The target was an ester cyclase from Halobacteria.

Target sequence: MATTARENKELVRRFIDEANDKHYDRVAELFTADYTRHDPDARVDETGPEPFVEALRRLHEAFPDSEVHIGEIVAEGDLVAFEGTMTGTHEGVFRGLDPTGETIEIPGNAMHRIRDGRIAETWATWNFLLGLQQLGAIDALGE

Starting minibinder: MKPPSFSEKQLKKIAANYFKEYGPLPEEKKKEVMKELRKFNKAGDVFGMFHYLDQEVKEAKAQ

Predicted complex (target, then binder):
């Protein structure tokens, strides 16, 4: 039986909650074994939740207090989409950058396809270019 | 609109932190990496740059 739009939104909210709480094994359990992620910042070719969970671990090493905050969320059919904000304090090495102590607050969007009560596919875009500017690693556009 | 870029000083810091993942590297390999980073930086391809560096680490660890 197909899951409802309400159930699908609840699954995505649970994924975000578990990720924010660093419950990595629980995060992995919310995804299908053939999970695929489309994220231009990551450019990951590998299937399954493990490459994403590893990327999340590395993000949390760089920003130990990082959280994703869901704003608007909608669902239709087997799709869930949200817009949100990622926050964190740069306290570890991030993409080769020594910790700056600065904070990030960047917008992003994600869309998830649900299959068999699990997340099967994600299209995500986070404005990490803005994040790099907030860290002082690159100049603001037009400067 | 001017493409985003790192300063040469920042590129060297980024590379140095990635080189720590490999352990000691030959100077010729360090030169090669810096040459590639400058190419990505000139093109404004920040995320292509990080993808390149991640692949270099993965390949080094597979050896």
């Amino acid at each position: 039986m197909a899951t409802t739009a309400r159930e699908n939104k609840e699954l995505v909210r649970r994924f975000i909650d578990e990720a924010n709480d660093k419950h990595y094994d629980r995060v992995a359990e919310l995804f299908t074994a053939d999970y695929t992620r489309h994220d231009p910042d990551a450019r990951v070719d590998e299937t399954g939740p493990e490459p994403f969970v590893e990327a999340l671990r590395r993000l949390h090493e760089a920003f130990p207090d990082s959280e994703v905050h869901i704003g608007e969320i909608v669902a239709e059919g087997d799709l869930v989409a949200f817009e949100g904000t990622m926050t964190g304090t740069h306290e570890g090495v991030f993409r080769g950058l020594d910790p700056t102590g600065e904070t990030i607050e960047i917008p992003g969007n994600a869309m998830h396809r649900i299959r068999d009560g699990r997340i099967a596919e994600t299209w995500a875009t986070w404005n990490f270019l803005l994040g790099l500017q907030q860290l002082g690693a690159i100049d603001a556009l037009g400067e | 609109m001017k493409p985003p870029s790192f300063s040469e000083k920042q590129l060297k810091k980024i590379a140095a932190n990635y080189f720590k993942e490999y352990g000691p590297l030959p100077e010729e390999k360090k030169k090669e990496v810096m040459k590639e980073l400058r190419k990505f930086n000139k093109a404004g391809d920040v995320f292509g740059m990080f993808h390149y560096l991640d692949q270099e680490v993965k390949e080094a660890k597979a050896q």

Every structure here was predicted, and every binding outcome was computed from those models rather than measured.

The first step was Lys58Arg, in helix 3 of the binder. The starting design had no reliable placement on the target, so Lys58 had no assignable contacts. With this edit, the binder was predicted to bind about as strongly. Exchanging one positive side chain for another left the placement unresolved, and the starting design remained the parent.

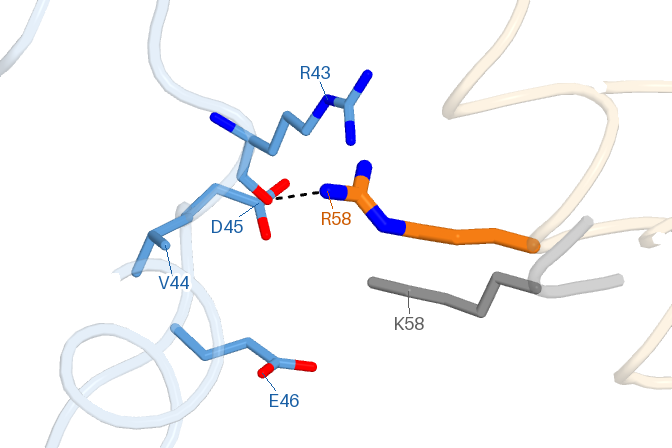
Lys58Arg, with the old side chain in gray, the new one in orange, and target Arg43, Val44, Asp45 and Glu46 in blue. Only one of the repeated predictions is pictured each time, with dashes for its possible hydrogen bonds; the text counts only contacts that most of the models share.

Val46Leu changed another helix 3 residue whose contacts were unknown. The variant was expected to be better able to bind, and it became the parent. The binder now settled into a definite position, with Leu46 against target Ile138. The longer side chain probably reached a hydrophobic surface that valine covered poorly, and leucine also suits a helix better.

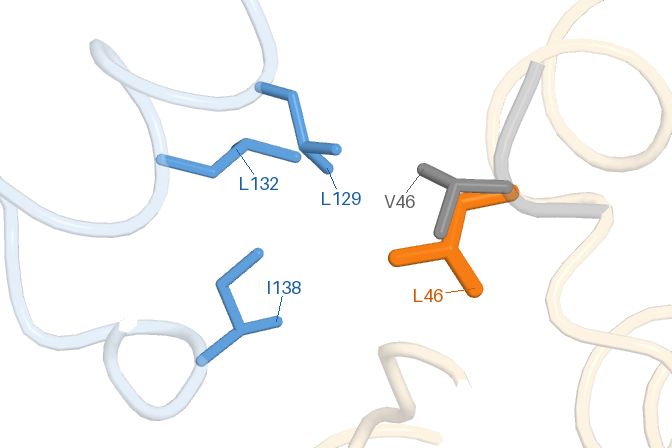
Val46Leu beside target Leu129, Leu132 and Ile138.

Ile14Thr/Asp45Asn altered the binder's Ile14, which lay in helix 1 against target Gly96 and Leu97, and its loop residue Asp45, which formed a salt bridge with target Arg43. Predicted binding worsened sharply, and the binder could no longer be placed with confidence. Either the reduced hydrophobic surface or the missing charge could have been responsible.

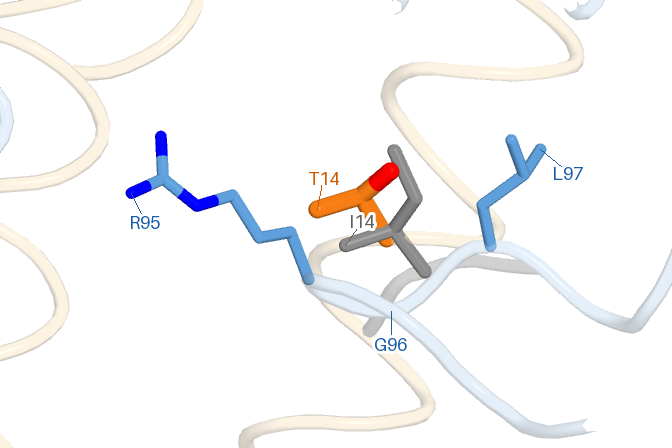
Ile14Thr beside target Arg95, Gly96 and Leu97.

Asn17Ser shortened a helix 1 residue that rested on target Val93 and Gly96 and hydrogen-bonded to Asp98 and the Gly96 backbone. So edited, the binder was predicted to bind less strongly. Ser17 kept only the packing against Gly96, and binder His51 lost its hydrogen bond to the target Arg43 backbone. Serine was probably too short to replace the amide's bonds.

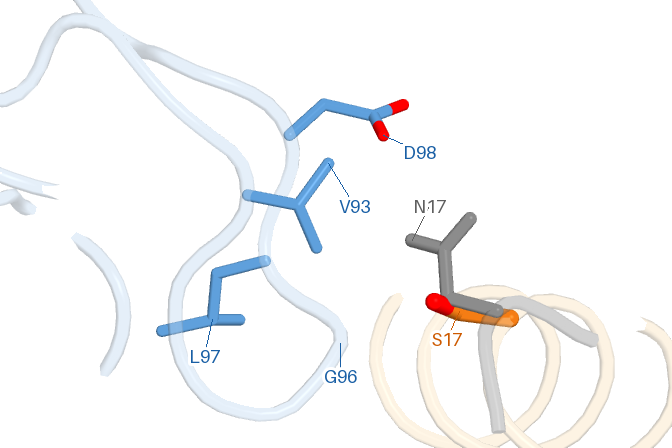
Asn17Ser with target Val93, Gly96, Leu97 and Asp98.

Met1His/His51Phe changed the binder's N-terminal residue, which touched target Gly142, and a helix 3 histidine that leaned on target Arg43 and bonded to its backbone. The variant was modelled as about equally able to bind and was not kept. His1 still met Gly142, and Phe51 lay against Arg43 without the hydrogen bond, suggesting that this bond mattered little.

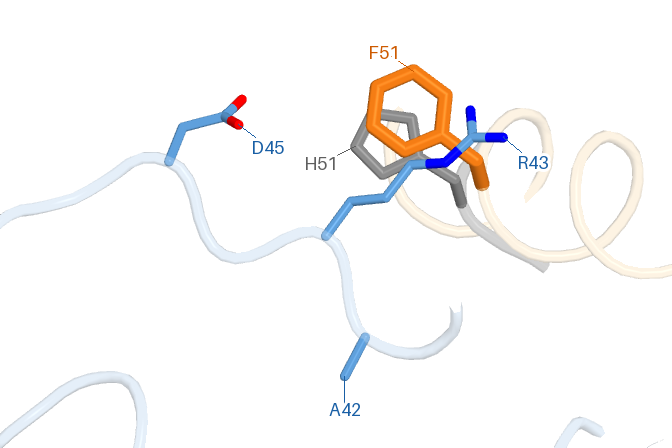
His51Phe near target Ala42, Arg43 and Asp45.

The next step was Ile14Leu/Phe47Tyr. Binder Ile14 sat on target Gly96 and Leu97, while Phe47, in helix 3, nestled among target Asp41, Arg95, Phe128 and Leu129. Computed binding worsened, and no dependable arrangement of the complex remained. A hydroxyl may have been costly to bury at position 47, or leucine's different branching may have fitted poorly at position 14.

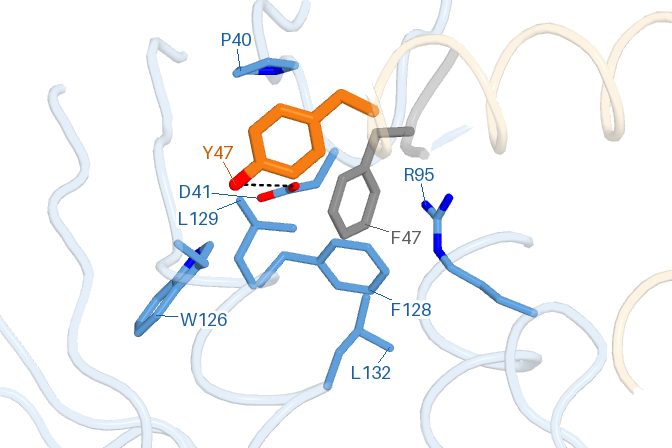
Phe47Tyr among target Pro40, Asp41, Arg95, Trp126, Phe128, Leu129 and Leu132.

Phe6Ile/Phe50Gln replaced two of the binder's aromatic rings. Phe6, in the N-terminal loop, covered target Leu97, Ala137 and Ile138, and Phe50, in helix 3, met target Arg95 and Leu132. With these edits, the binder was expected to bind far less strongly. Its position became uncertain, plausibly through lost nonpolar packing, although the share of each edit was unknown.

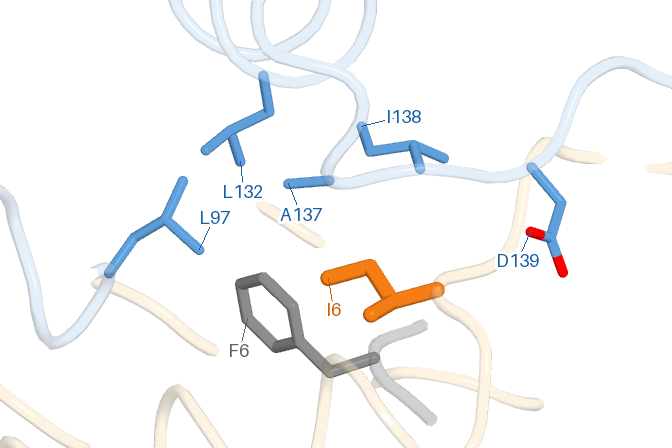
Phe6Ile with target Leu97, Leu132, Ala137, Ile138 and Asp139.

Lys13Gln changed a helix 1 residue that only grazed target Gly96. The variant was predicted to be about as able to bind, so the parent stayed. Gln13 packed against target Asp98 and hydrogen-bonded to its backbone. Meanwhile, binder Met1 left target Gly142 and binder His51 lost its bond to target Arg43, so small gains and losses may have cancelled.

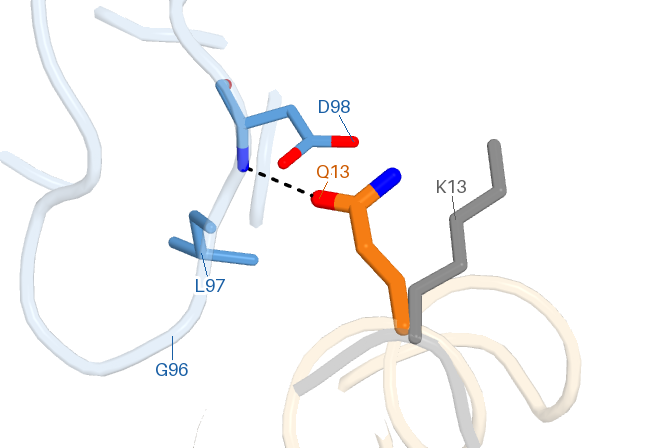
Lys13Gln beside target Gly96, Leu97 and Asp98.

Phe50Gln/His51Asp edited neighbours in helix 3, the first lying against target Arg95 and Leu132 and the second against target Arg43. Modelled binding fell steeply, leaving no trustworthy placement from which to read contacts. Both variants containing Phe50Gln had fared badly, which pointed to a need for the ring, but neither tested that edit alone.

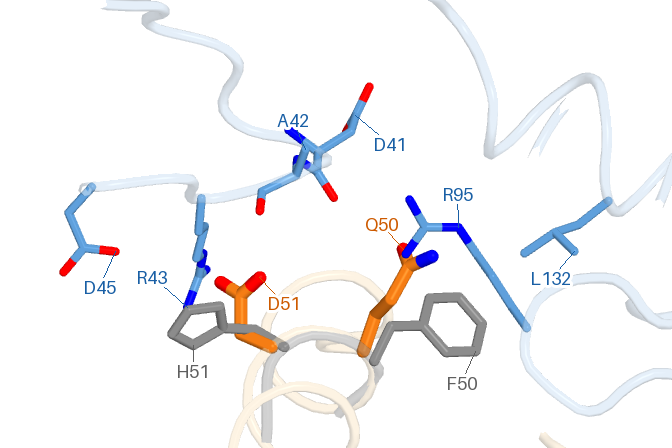
Phe50Gln/His51Asp laid onto the parent's pose, with target Asp41, Ala42, Arg43, Asp45, Arg95 and Leu132.

Met1His/Tyr22Met changed the binder residue on target Gly142 along with a helix 1 tyrosine that had no lasting target contact. Edited this way, the binder was predicted to bind far more strongly, and it became the parent. His1 only brushed Gly142, Met22 made no steady contact, and binder His51 moved its hydrogen bond from the target's Arg43 backbone to the target's Asp45. These contacts did not explain so large a gain. Met22 may have improved the binder's internal packing, but it was not tried alone.

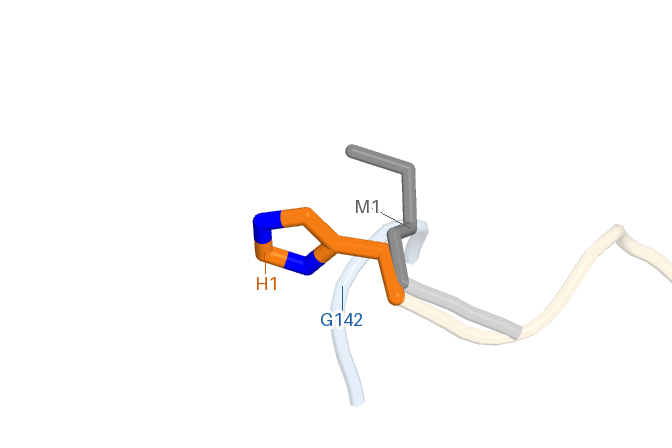
Met1His beside target Gly142.

His1Arg/Lys2Arg altered the binder's first two residues, which lightly touched target Gly142 and Glu143, respectively. The variant was expected to be roughly as able to bind and was set aside. Arg1 lay against Glu143, while Arg2 found no regular partner. These chain ends were probably too mobile to contribute much.

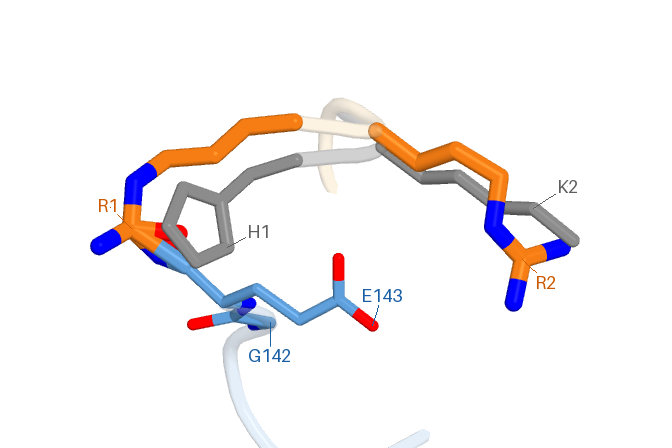
His1Arg/Lys2Arg with target Gly142 and Glu143.

Tyr18Glu replaced a helix 1 ring that lay across target Arg95 and Gly96. Predicted binding worsened greatly. Glu18 hydrogen-bonded to the Gly96 backbone, but binder Glu21 lost its salt bridge to target Arg58, and binder Phe47 came away from target Arg95 and Leu129. The ring's broad face seemed to support the surrounding interface in a way that a carboxylate could not, even near an arginine.

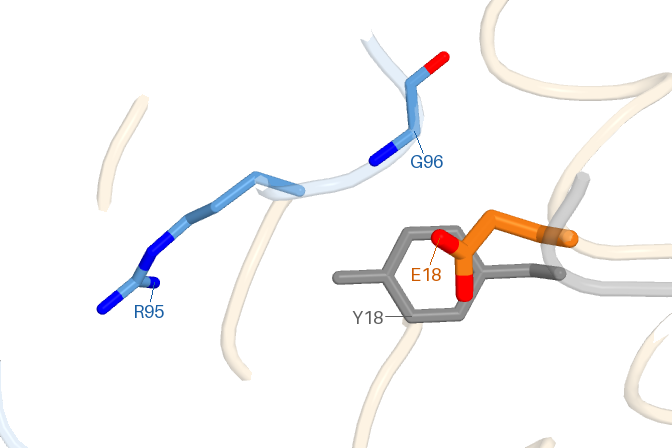
Tyr18Glu beside target Arg95 and Gly96.

Gln10Thr/Lys13Gln changed two helix 1 residues, one resting on target Leu97 and the other skimming target Gly96. With both edits, the binder was computed to bind more strongly, and it became the parent. Thr10 scarcely reached Leu97, while Gln13 again met target Asp98 and bonded to its backbone. Binder Phe6 gained contact with target Leu132, and binder His51 let go of target Arg43 and Asp45. Lys13Gln had been neutral on an earlier parent, so the gain may have needed Thr10, the combination or the newer background.

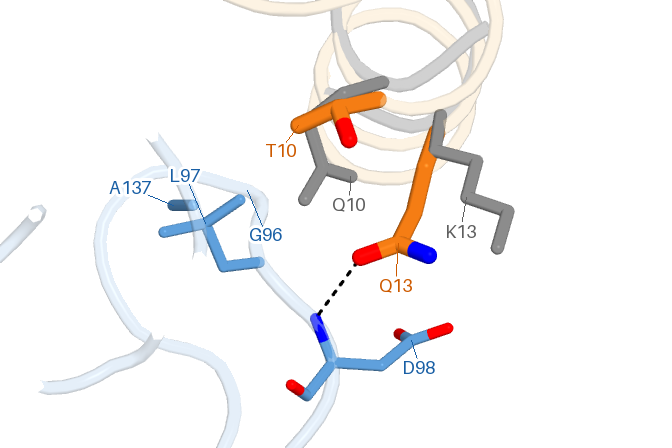
Gln10Thr/Lys13Gln with target Gly96, Leu97, Asp98 and Ala137.

Leu37Ile edited a helix 2 residue with no persistent target contact. The variant was modelled as about equally able to bind and was not carried forward. Ile37 also stayed off the target. Binder Phe47 and Phe50 lost contact with target Leu129 and Leu132, respectively, apparently at little cost.

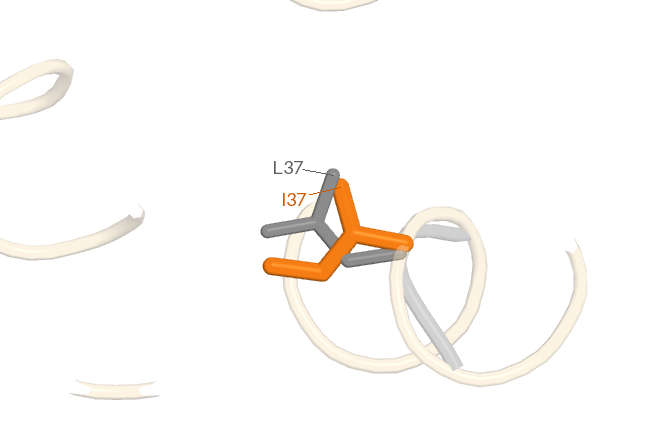
Leu37Ile, with no target residue near enough to be drawn.

Gln13Ala/Tyr18Asn removed the helix 1 amide bonded to the target Asp98 backbone and the ring covering target Arg95 and Gly96. Computed binding dropped markedly. Ala13 only grazed Gly96, and Asn18 hardly reached Arg95 and Gly96. Given the result for Tyr18Glu, the missing ring was a likely cause, though Gln13Ala may have added to it.

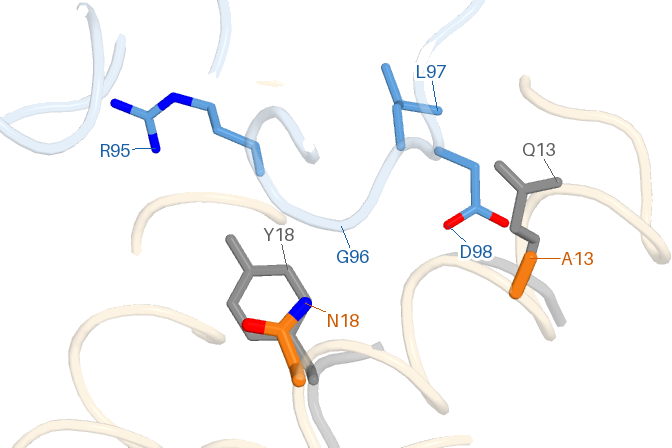
Gln13Ala/Tyr18Asn beside target Arg95, Gly96, Leu97 and Asp98.

Phe6His/Ile14Leu changed the binder's loop residue against target Leu132, Ala137 and Ile138, and its helix 1 residue against target Gly96 and Leu97. So edited, the binder was predicted to bind far less strongly, and it had no reliable placement. Histidine's polar ring probably suited the hydrophobic patch poorly, but Ile14Leu had also appeared in an earlier setback and could have shared the blame.

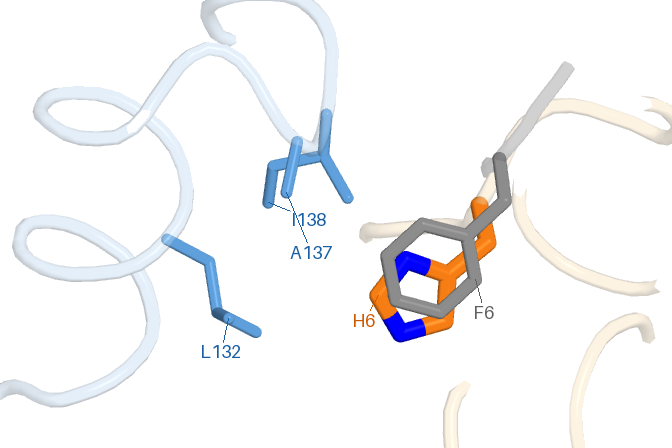
Phe6His with target Leu132, Ala137 and Ile138.

Val33Ile enlarged a helix 2 residue that made no sustained contact with the target. The variant was expected to be about as able to bind, and the parent was retained. Ile33 likewise stayed out of the interface. Binder His51 regained contact with target Arg43 while binder Pro4 left target Leu141, seemingly a minor exchange.

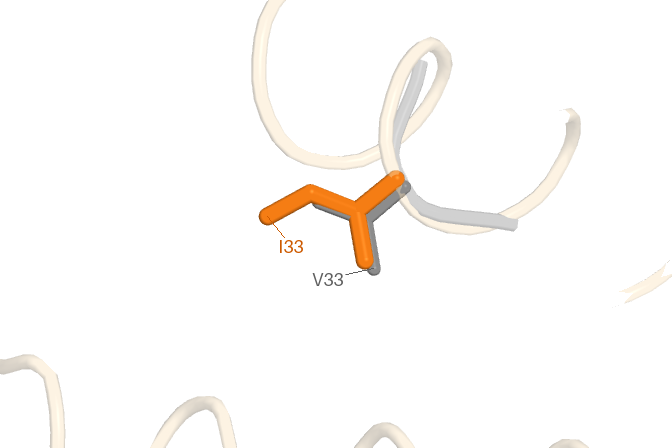
Val33Ile, with no target residue close enough to appear.

The best design of the series was Met1His/Gln10Thr/Lys13Gln/Tyr22Met/Val46Leu. It had a confidently modelled interface and was predicted to bind far better than the starting design.

Its sequence: HKPPSFSEKTLKQIAANYFKEMGPLPEEKKKEVMKELRKFNKAGDLFGMFHYLDQEVKEAKAQ

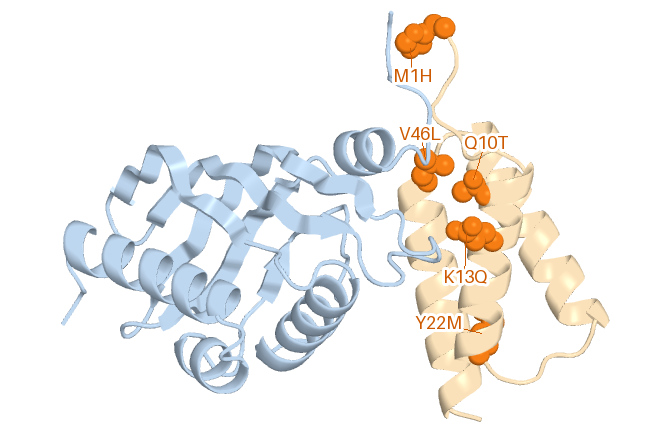
The whole final complex, with the target in pale blue, the binder in pale orange and the side chains that differ from the start as orange spheres.

Overall, the predictions favored a binder that covered the target's hydrophobic patch of Phe128, Leu129, Leu132, Ala137, Ile138 and Leu141 with nonpolar side chains. Binder Pro4, Phe6, Leu46, Phe47 and Phe50 did this. Leucine outranked valine at position 46 in a direct comparison, whereas support for the three phenylalanines came only from paired edits.

They also favored a close fit between helix 1 and the target loop from Val93 to Asp98. On the binder, this meant an aromatic ring at position 18, a hydrogen-bonding amide at 17 and probably isoleucine at 14. Thr10 with Gln13, and His1 with Met22, were favored as pairs. Salt bridges from binder Glu21 to target Arg58 and from binder Lys58 to target Glu46 completed the modelled interface, though their worth was not isolated.

The predictions argued against shortening binder Asn17 or trading the interface rings for smaller or more polar side chains, and, less certainly, against neutralizing binder Asp45. They tolerated variation at the binder's first two residues, phenylalanine at position 51 and conservative edits in helix 2.